# Molecular recognition of a DUF5069 protein by a minibinder

The target is a bacterial DUF5069 domain-containing protein.

Target sequence: MKANLAKVKQLAKDLRKDYPRSPREKLGGYVIAARSADKCRAFLLDMNGEYNYWPCSLASQWFSFTGITPEQFKEVVATGATDEELSKWIEGASAVKDPDAVLKWNNTMRDMKLSEMSLQAQRYLEEYIPQFVPPPRPVYVWFDVYDLEERRFS

Starting binder sequence: MSEKEIIKKILEEVKEASERGEGINVTSLQELDPEKVSVKELIEELEKHFEVKIEKDEFGEAILSLKDKVTGRPLYVPVGDYEEFLELVKQ

The predicted pose of the binder on its target:
């Protein structure tokens, strides 16, 4: 596949000024993947700011589930592939072919509670969440951390 | 349970998780007791079956990148504090 950073630039968000898509937004049928595409496009253009494409705990979930590597996905994104083209590529590359397995996995991720994450992640978030979520608002679900920080619910 | 038996159980769990793509569900790696299992020896044993990388995520976690040498399928498993895990690997 041939790189085309001019096309990537046409599709990318400047994450120094804007937010990647919510982890709830799907690409190729998978939650998190649309966010990873935004971060990958921005990374390729040095426009990712504080958003890291890889390593990333959130992205590791859909990379593990599909068997797609961050290197493979970056290679495809670098061609200037559109979301439609990425969706088709993800469906073909994913080791998971049963749409019910994908649906079930999406719901597992949507339901992922802070208490189900690693203890190190819980320690980090204990200190981090109060910086942008004022008491008494509780945060239970991992995806809400991103959507609250990025002001999708305020 | 002996150290060898613990390592064998961990390897079985990792292989099963790799087939299902369920890195966060590798409980034995996430609850590893370094007083019962040498992390260095565990990593050496994993390296017989996987290409192993240790990377730091946004939470300060070590992510084990485990790419199956036969199937090529990756698995990514958070395994605790990055700096602490690296120290355990050196022992």

All structures and binding effects described here are predicted by computation, and none is measured.

## Binder loop residue 58 and the third strand

With leucine in place of the binder's Glu58, predicted affinity falls sharply from that of the starting design. The glutamate lies against target Cys56 and Ser57 and hydrogen-bonds to the Ser57 backbone. Leucine's side chain cannot form that bond and meets target Asn52 instead, while neighbouring binder Phe59 loses part of its packing. The polar contact may help position the whole loop.

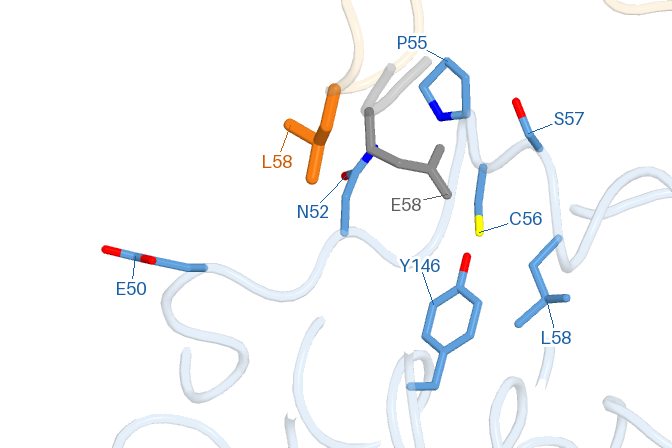
Leucine (orange) in place of binder Glu58 (gray), with target residues including Asn52, Cys56 and Ser57 in blue. Dashes in these pictures mark polar contacts in a single prediction; the discussion ignores those that don't recur across predictions.

Aspartate in place of Gly21, glutamine in place of Pro74 and serine in place of Leu75 together give a poorer predicted binder. Position 21 loses its backbone hydrogen bond with target Phe65, and position 74 keeps target Thr69 but loses Gly67. The individual effects cannot be separated.

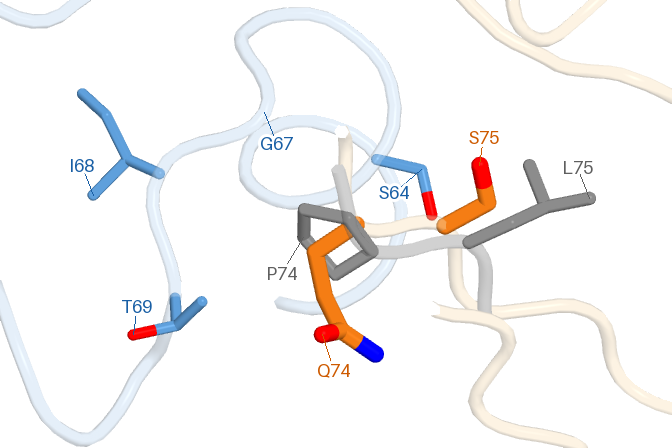
Glutamine and serine in place of Pro74 and Leu75, near target Ser64, Gly67 and Thr69.

Isoleucine in place of Tyr76 makes a much poorer predicted binder. The tyrosine spans target Trp54, Ser60, Phe63, Ser64 and Pro70. Isoleucine retains the backbone hydrogen bond to Ser64 but packs against only Trp54 and Pro70, suggesting that this broad patch needs the ring's reach.

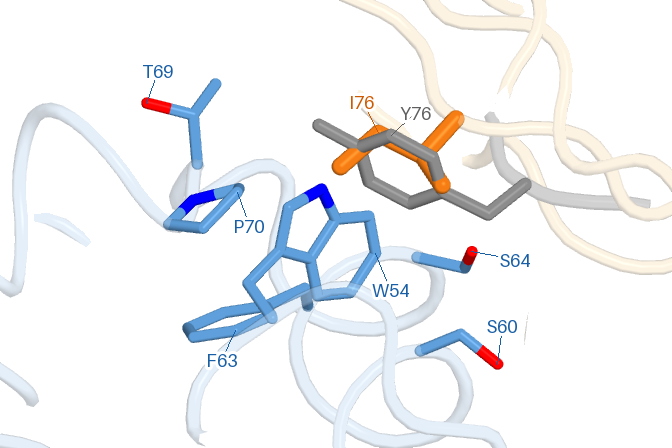
Isoleucine in place of Tyr76, among target Trp54, Phe63 and Pro70.

## The loop at binder residues 58 and 59

Methionine in place of Phe59 yields a better predicted binder, which replaces the starting design as the current lead. Methionine keeps target Ala121, Tyr124 and Trp142 but makes fewer contacts overall, while binder Glu58 gains a further hydrogen bond to target Ser57. A flexible hydrophobic chain may let the loop settle more comfortably than a rigid ring does.

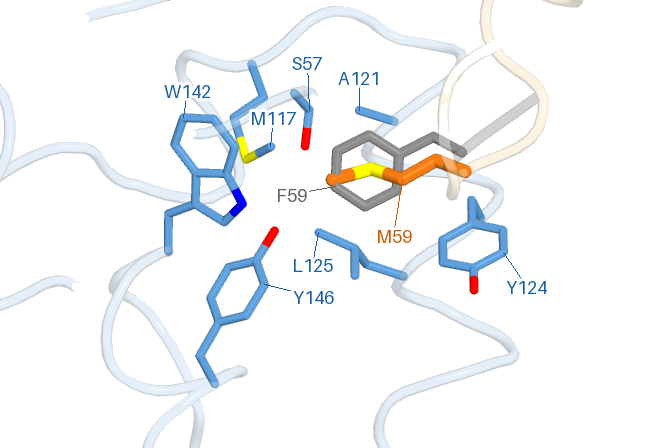
Methionine in place of Phe59, facing target Ala121, Tyr124 and Trp142.

The next design combines threonine in place of Met59, serine in place of Pro74 and leucine in place of Asp81, and predicted affinity falls steeply. The short threonine reaches only target Tyr124, serine gives up proline's packing, and leucine still meets target Gln120. Binder Glu58 also loses its hydrogen bonds. Underfilling the hydrophobic site at position 59 is one plausible contributor.

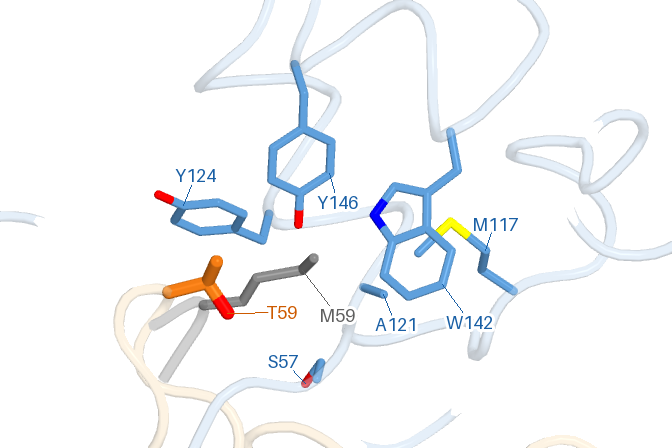
Threonine in place of Met59, with target Ala121, Tyr124 and Trp142.

Valine in place of Glu58 gives a poorer predicted binder than the current lead. Like leucine, it trades hydrogen bonding with target Ser57 for contact with Asn52, and binder Met59 slips away from target Trp142. Both results point to a need for a hydrogen-bonding side chain here.

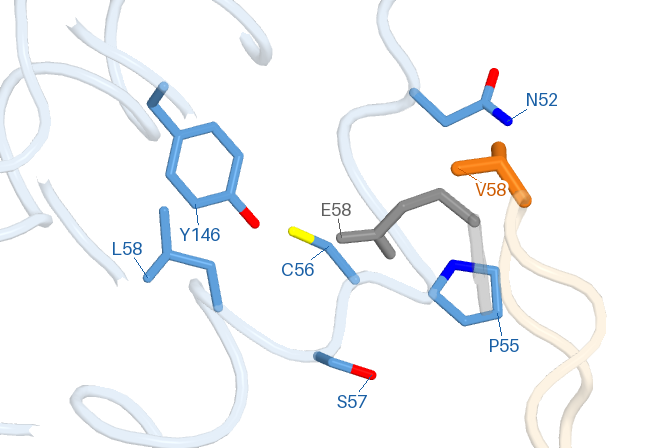
Valine in place of Glu58, near target Asn52 and Ser57.

## The binder's strands along the target helix

Predicted affinity falls a long way with glutamate in place of Arg73. Arginine hydrogen-bonds to the backbone of target Phe65, near the end of a helix, whereas glutamate merely grazes Gly67. Exposed carbonyls at a helix end generally suit a positive hydrogen-bond donor, which may explain the cost of an acid.

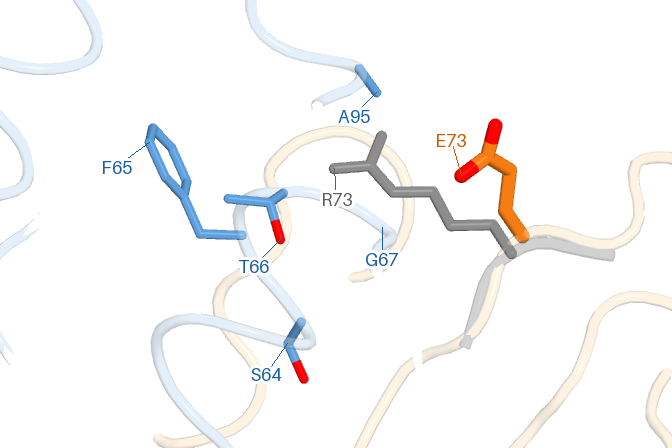
Glutamate in place of Arg73, beside target Phe65 and Gly67.

With leucine in place of Ile63, predicted affinity rises, and this design becomes the current lead. Isoleucine only skims target Cys56, Ser57 and Ser60, but leucine rests against Trp54 and Ser60. Moving the branch point outward apparently brings the same hydrophobic bulk within reach.

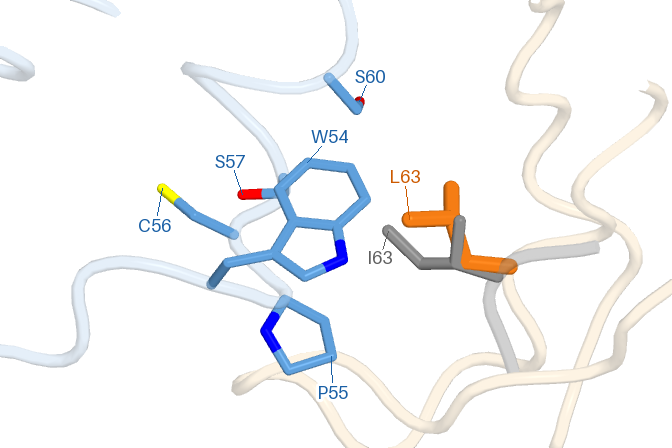
Leucine in place of Ile63, with target Trp54 and Ser60.

## Binder residues 23 and 24 and the first two strands

Serine in place of Ile24 leaves predicted affinity essentially unchanged, and the current lead stands. Packing against target Gln61 and Met112 dwindles to a faint touch on Gln61, so isoleucine's contacts seem to contribute little.

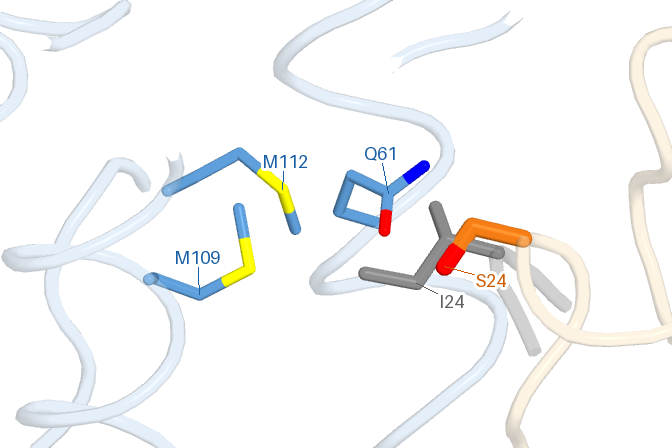
Serine in place of Ile24, near target Gln61 and Met112.

Alanine in place of Ile24, tyrosine in place of Glu55 and phenylalanine in place of Met59 produce a comparable predicted binder, which is not carried forward. Alanine sheds packing much as serine does, and tyrosine exchanges a hydrogen bond to target Trp54 for packing against it. Phenylalanine regains its wider contacts, including target Met117. Gains and losses may offset each other.

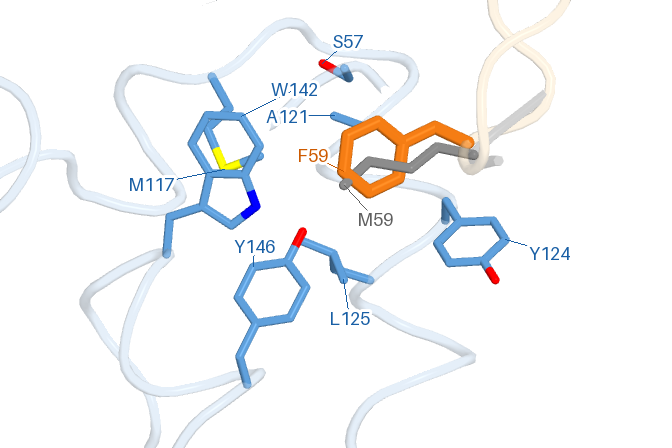
Phenylalanine in place of Met59, among target Met117, Tyr124 and Trp142.

When asparagine in place of Gly23 joins glutamine in place of Glu61 and isoleucine in place of Leu63, predicted affinity falls. Asparagine adds contact with target Ser64, and glutamine preserves the contacts with target Ser118 and Gln120. Isoleucine loses target Ser60; since this reverses an earlier gain, it is a likely contributor.

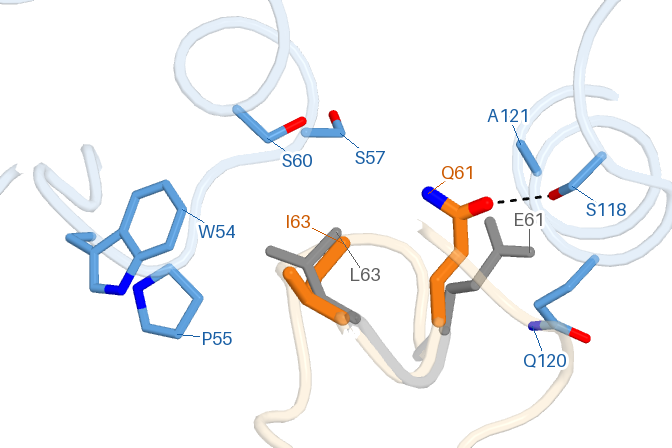
Glutamine and isoleucine in place of Glu61 and Leu63, with target Trp54, Ser60, Ser118 and Gln120.

The design with glycine in place of Asp57 is a poorer predicted binder. The aspartate itself hardly meets the target, yet its removal costs binder Glu55 and Glu61 their hydrogen bonds to target Trp54 and Ser118, respectively. Glycine's flexibility may loosen the first strand.

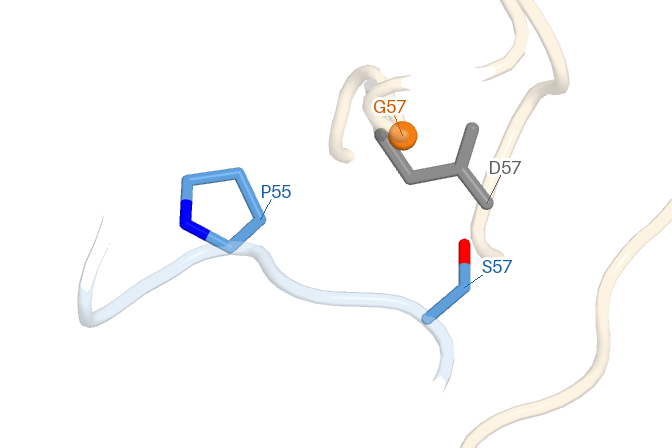
Glycine in place of binder Asp57, near target Pro55 and Ser57.

## Across the binder's sheet

Histidine in place of Leu75 results in a poorer predicted binder. Both residues only brush target Ser64, so the contacts do not explain the difference.

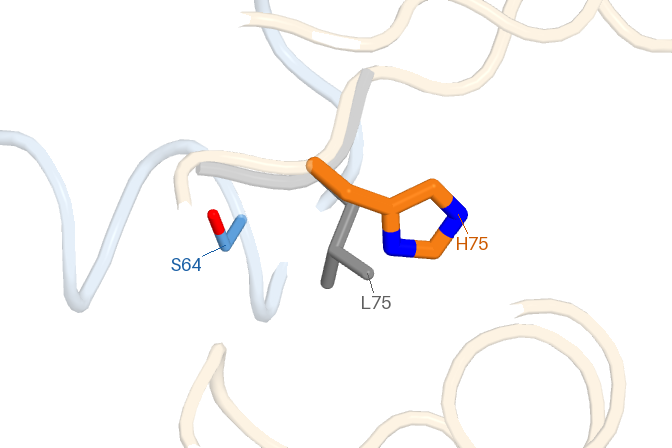
Histidine in place of Leu75, beside target Ser64.

With serine in place of Asp57, tyrosine in place of Leu63 and valine in place of Arg73, predicted affinity falls greatly. Serine remains peripheral, and tyrosine keeps target Ser60 while exchanging Trp54 for target Ser57. Valine forfeits the hydrogen bond to target Phe65, echoing the glutamate result, although no single mutation can be blamed.

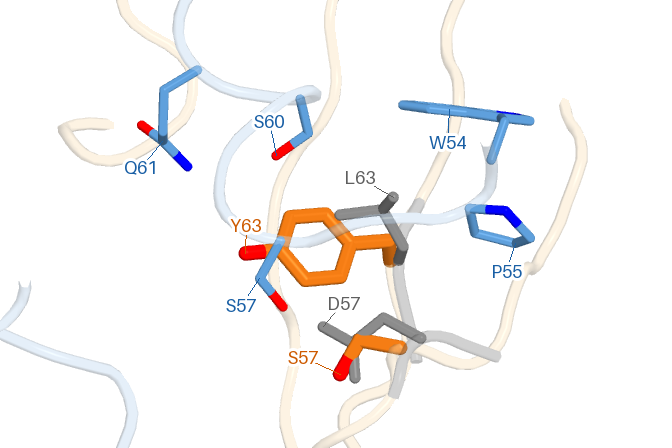
Tyrosine and serine in place of Leu63 and Asp57, with target Trp54, Ser57 and Ser60.

## The loop at binder residues 21 to 24 and the interface rim

Leucine in place of each of Glu22, Ile24 and Glu55 makes a better predicted binder, which becomes the current lead. Position 22, previously without a stable contact, now rests on target Phe65. Binder Leu24 keeps target Gln61 and Met112, adds Met109 and forms a backbone hydrogen bond to Gln61. On the first strand, Leu55 covers target Trp54 and Pro55, giving up glutamate's hydrogen bond. Greater hydrophobic burial probably helps, but the credit belongs to the combination.

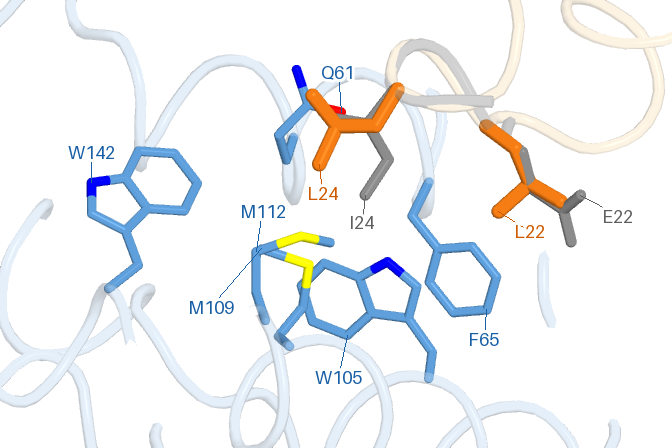
Leucines in place of Ile24 and Glu22, facing target Gln61, Phe65, Met109 and Met112.

Predicted affinity falls with tyrosine in place of Gly23. The tyrosine contacts target Gln61, while binder Leu24 loses its hold on both Gln61 and Met109. The bulky ring appears to displace its neighbour.

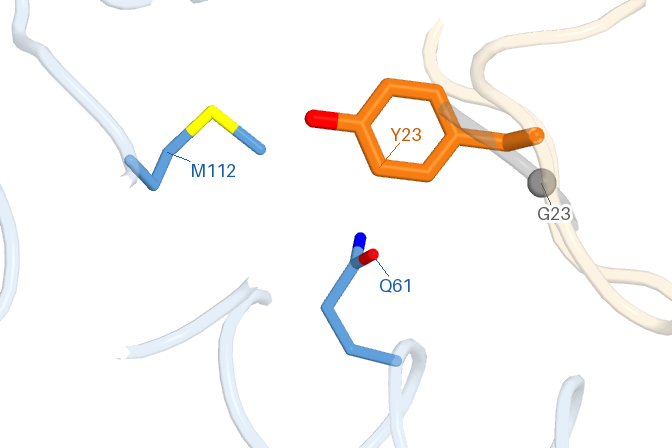
Tyrosine in place of Gly23, near target Gln61 and Met112.

Threonine in place of Leu24, isoleucine in place of Glu58 and tyrosine in place of Arg73 give a far poorer predicted binder. Tyrosine hydrogen-bonds to the target backbone at Ser64, Phe65 and Gly67. However, threonine has no lasting contact, binder Gly21 and Leu22 let go of target Phe65, and isoleucine loses the bonds to target Ser57. These losses may outweigh whatever tyrosine offers.

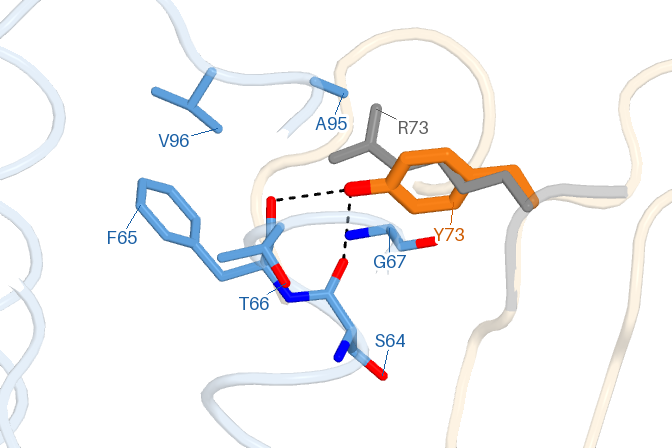
Tyrosine in place of Arg73, alongside target Ser64, Phe65, Thr66 and Gly67.

## The whole interface

The best design carries Leu22, Leu24, Leu55, Met59 and Leu63. It is a far better predicted binder than the starting design, and its interface is modelled with confidence.

Final binder sequence: MSEKEIIKKILEEVKEASERGLGLNVTSLQELDPEKVSVKELIEELEKHFEVKILKDEMGEALLSLKDKVTGRPLYVPVGDYEEFLELVKQ

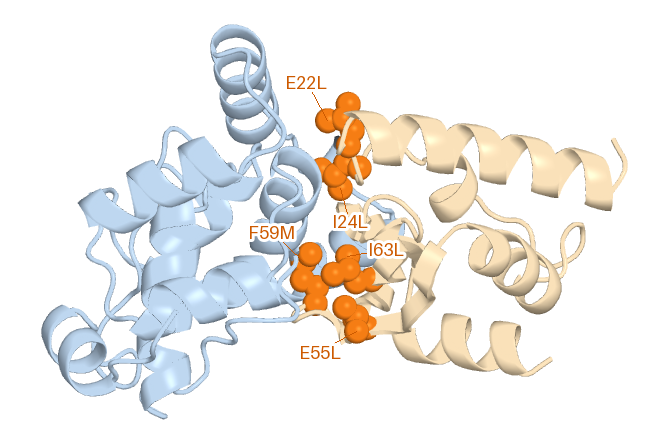
The final complex, with the target pale blue, the binder pale orange and side chains changed from the start as orange spheres.

The predictions favor a binder anchored by a large aromatic at position 76, across target Trp54, Phe63 and Pro70; a hydrogen-bonding glutamate at 58, against target Ser57; and a donor such as arginine at 73, facing the target's Phe65 backbone. Around these anchors they favor well-fitted hydrophobic side chains: methionine at 59 for the patch around target Tyr124, leucine at 63 beside target Ser60, and leucines at 22, 24 and 55 as a group.

They disfavor aliphatic residues at binder position 58, an acid at 73, a smaller side chain at 76, glycine at 57, histidine at 75 and a bulky ring at 23. Extra contacts alone do not ensure higher predicted affinity, especially when they come at a neighbour's expense.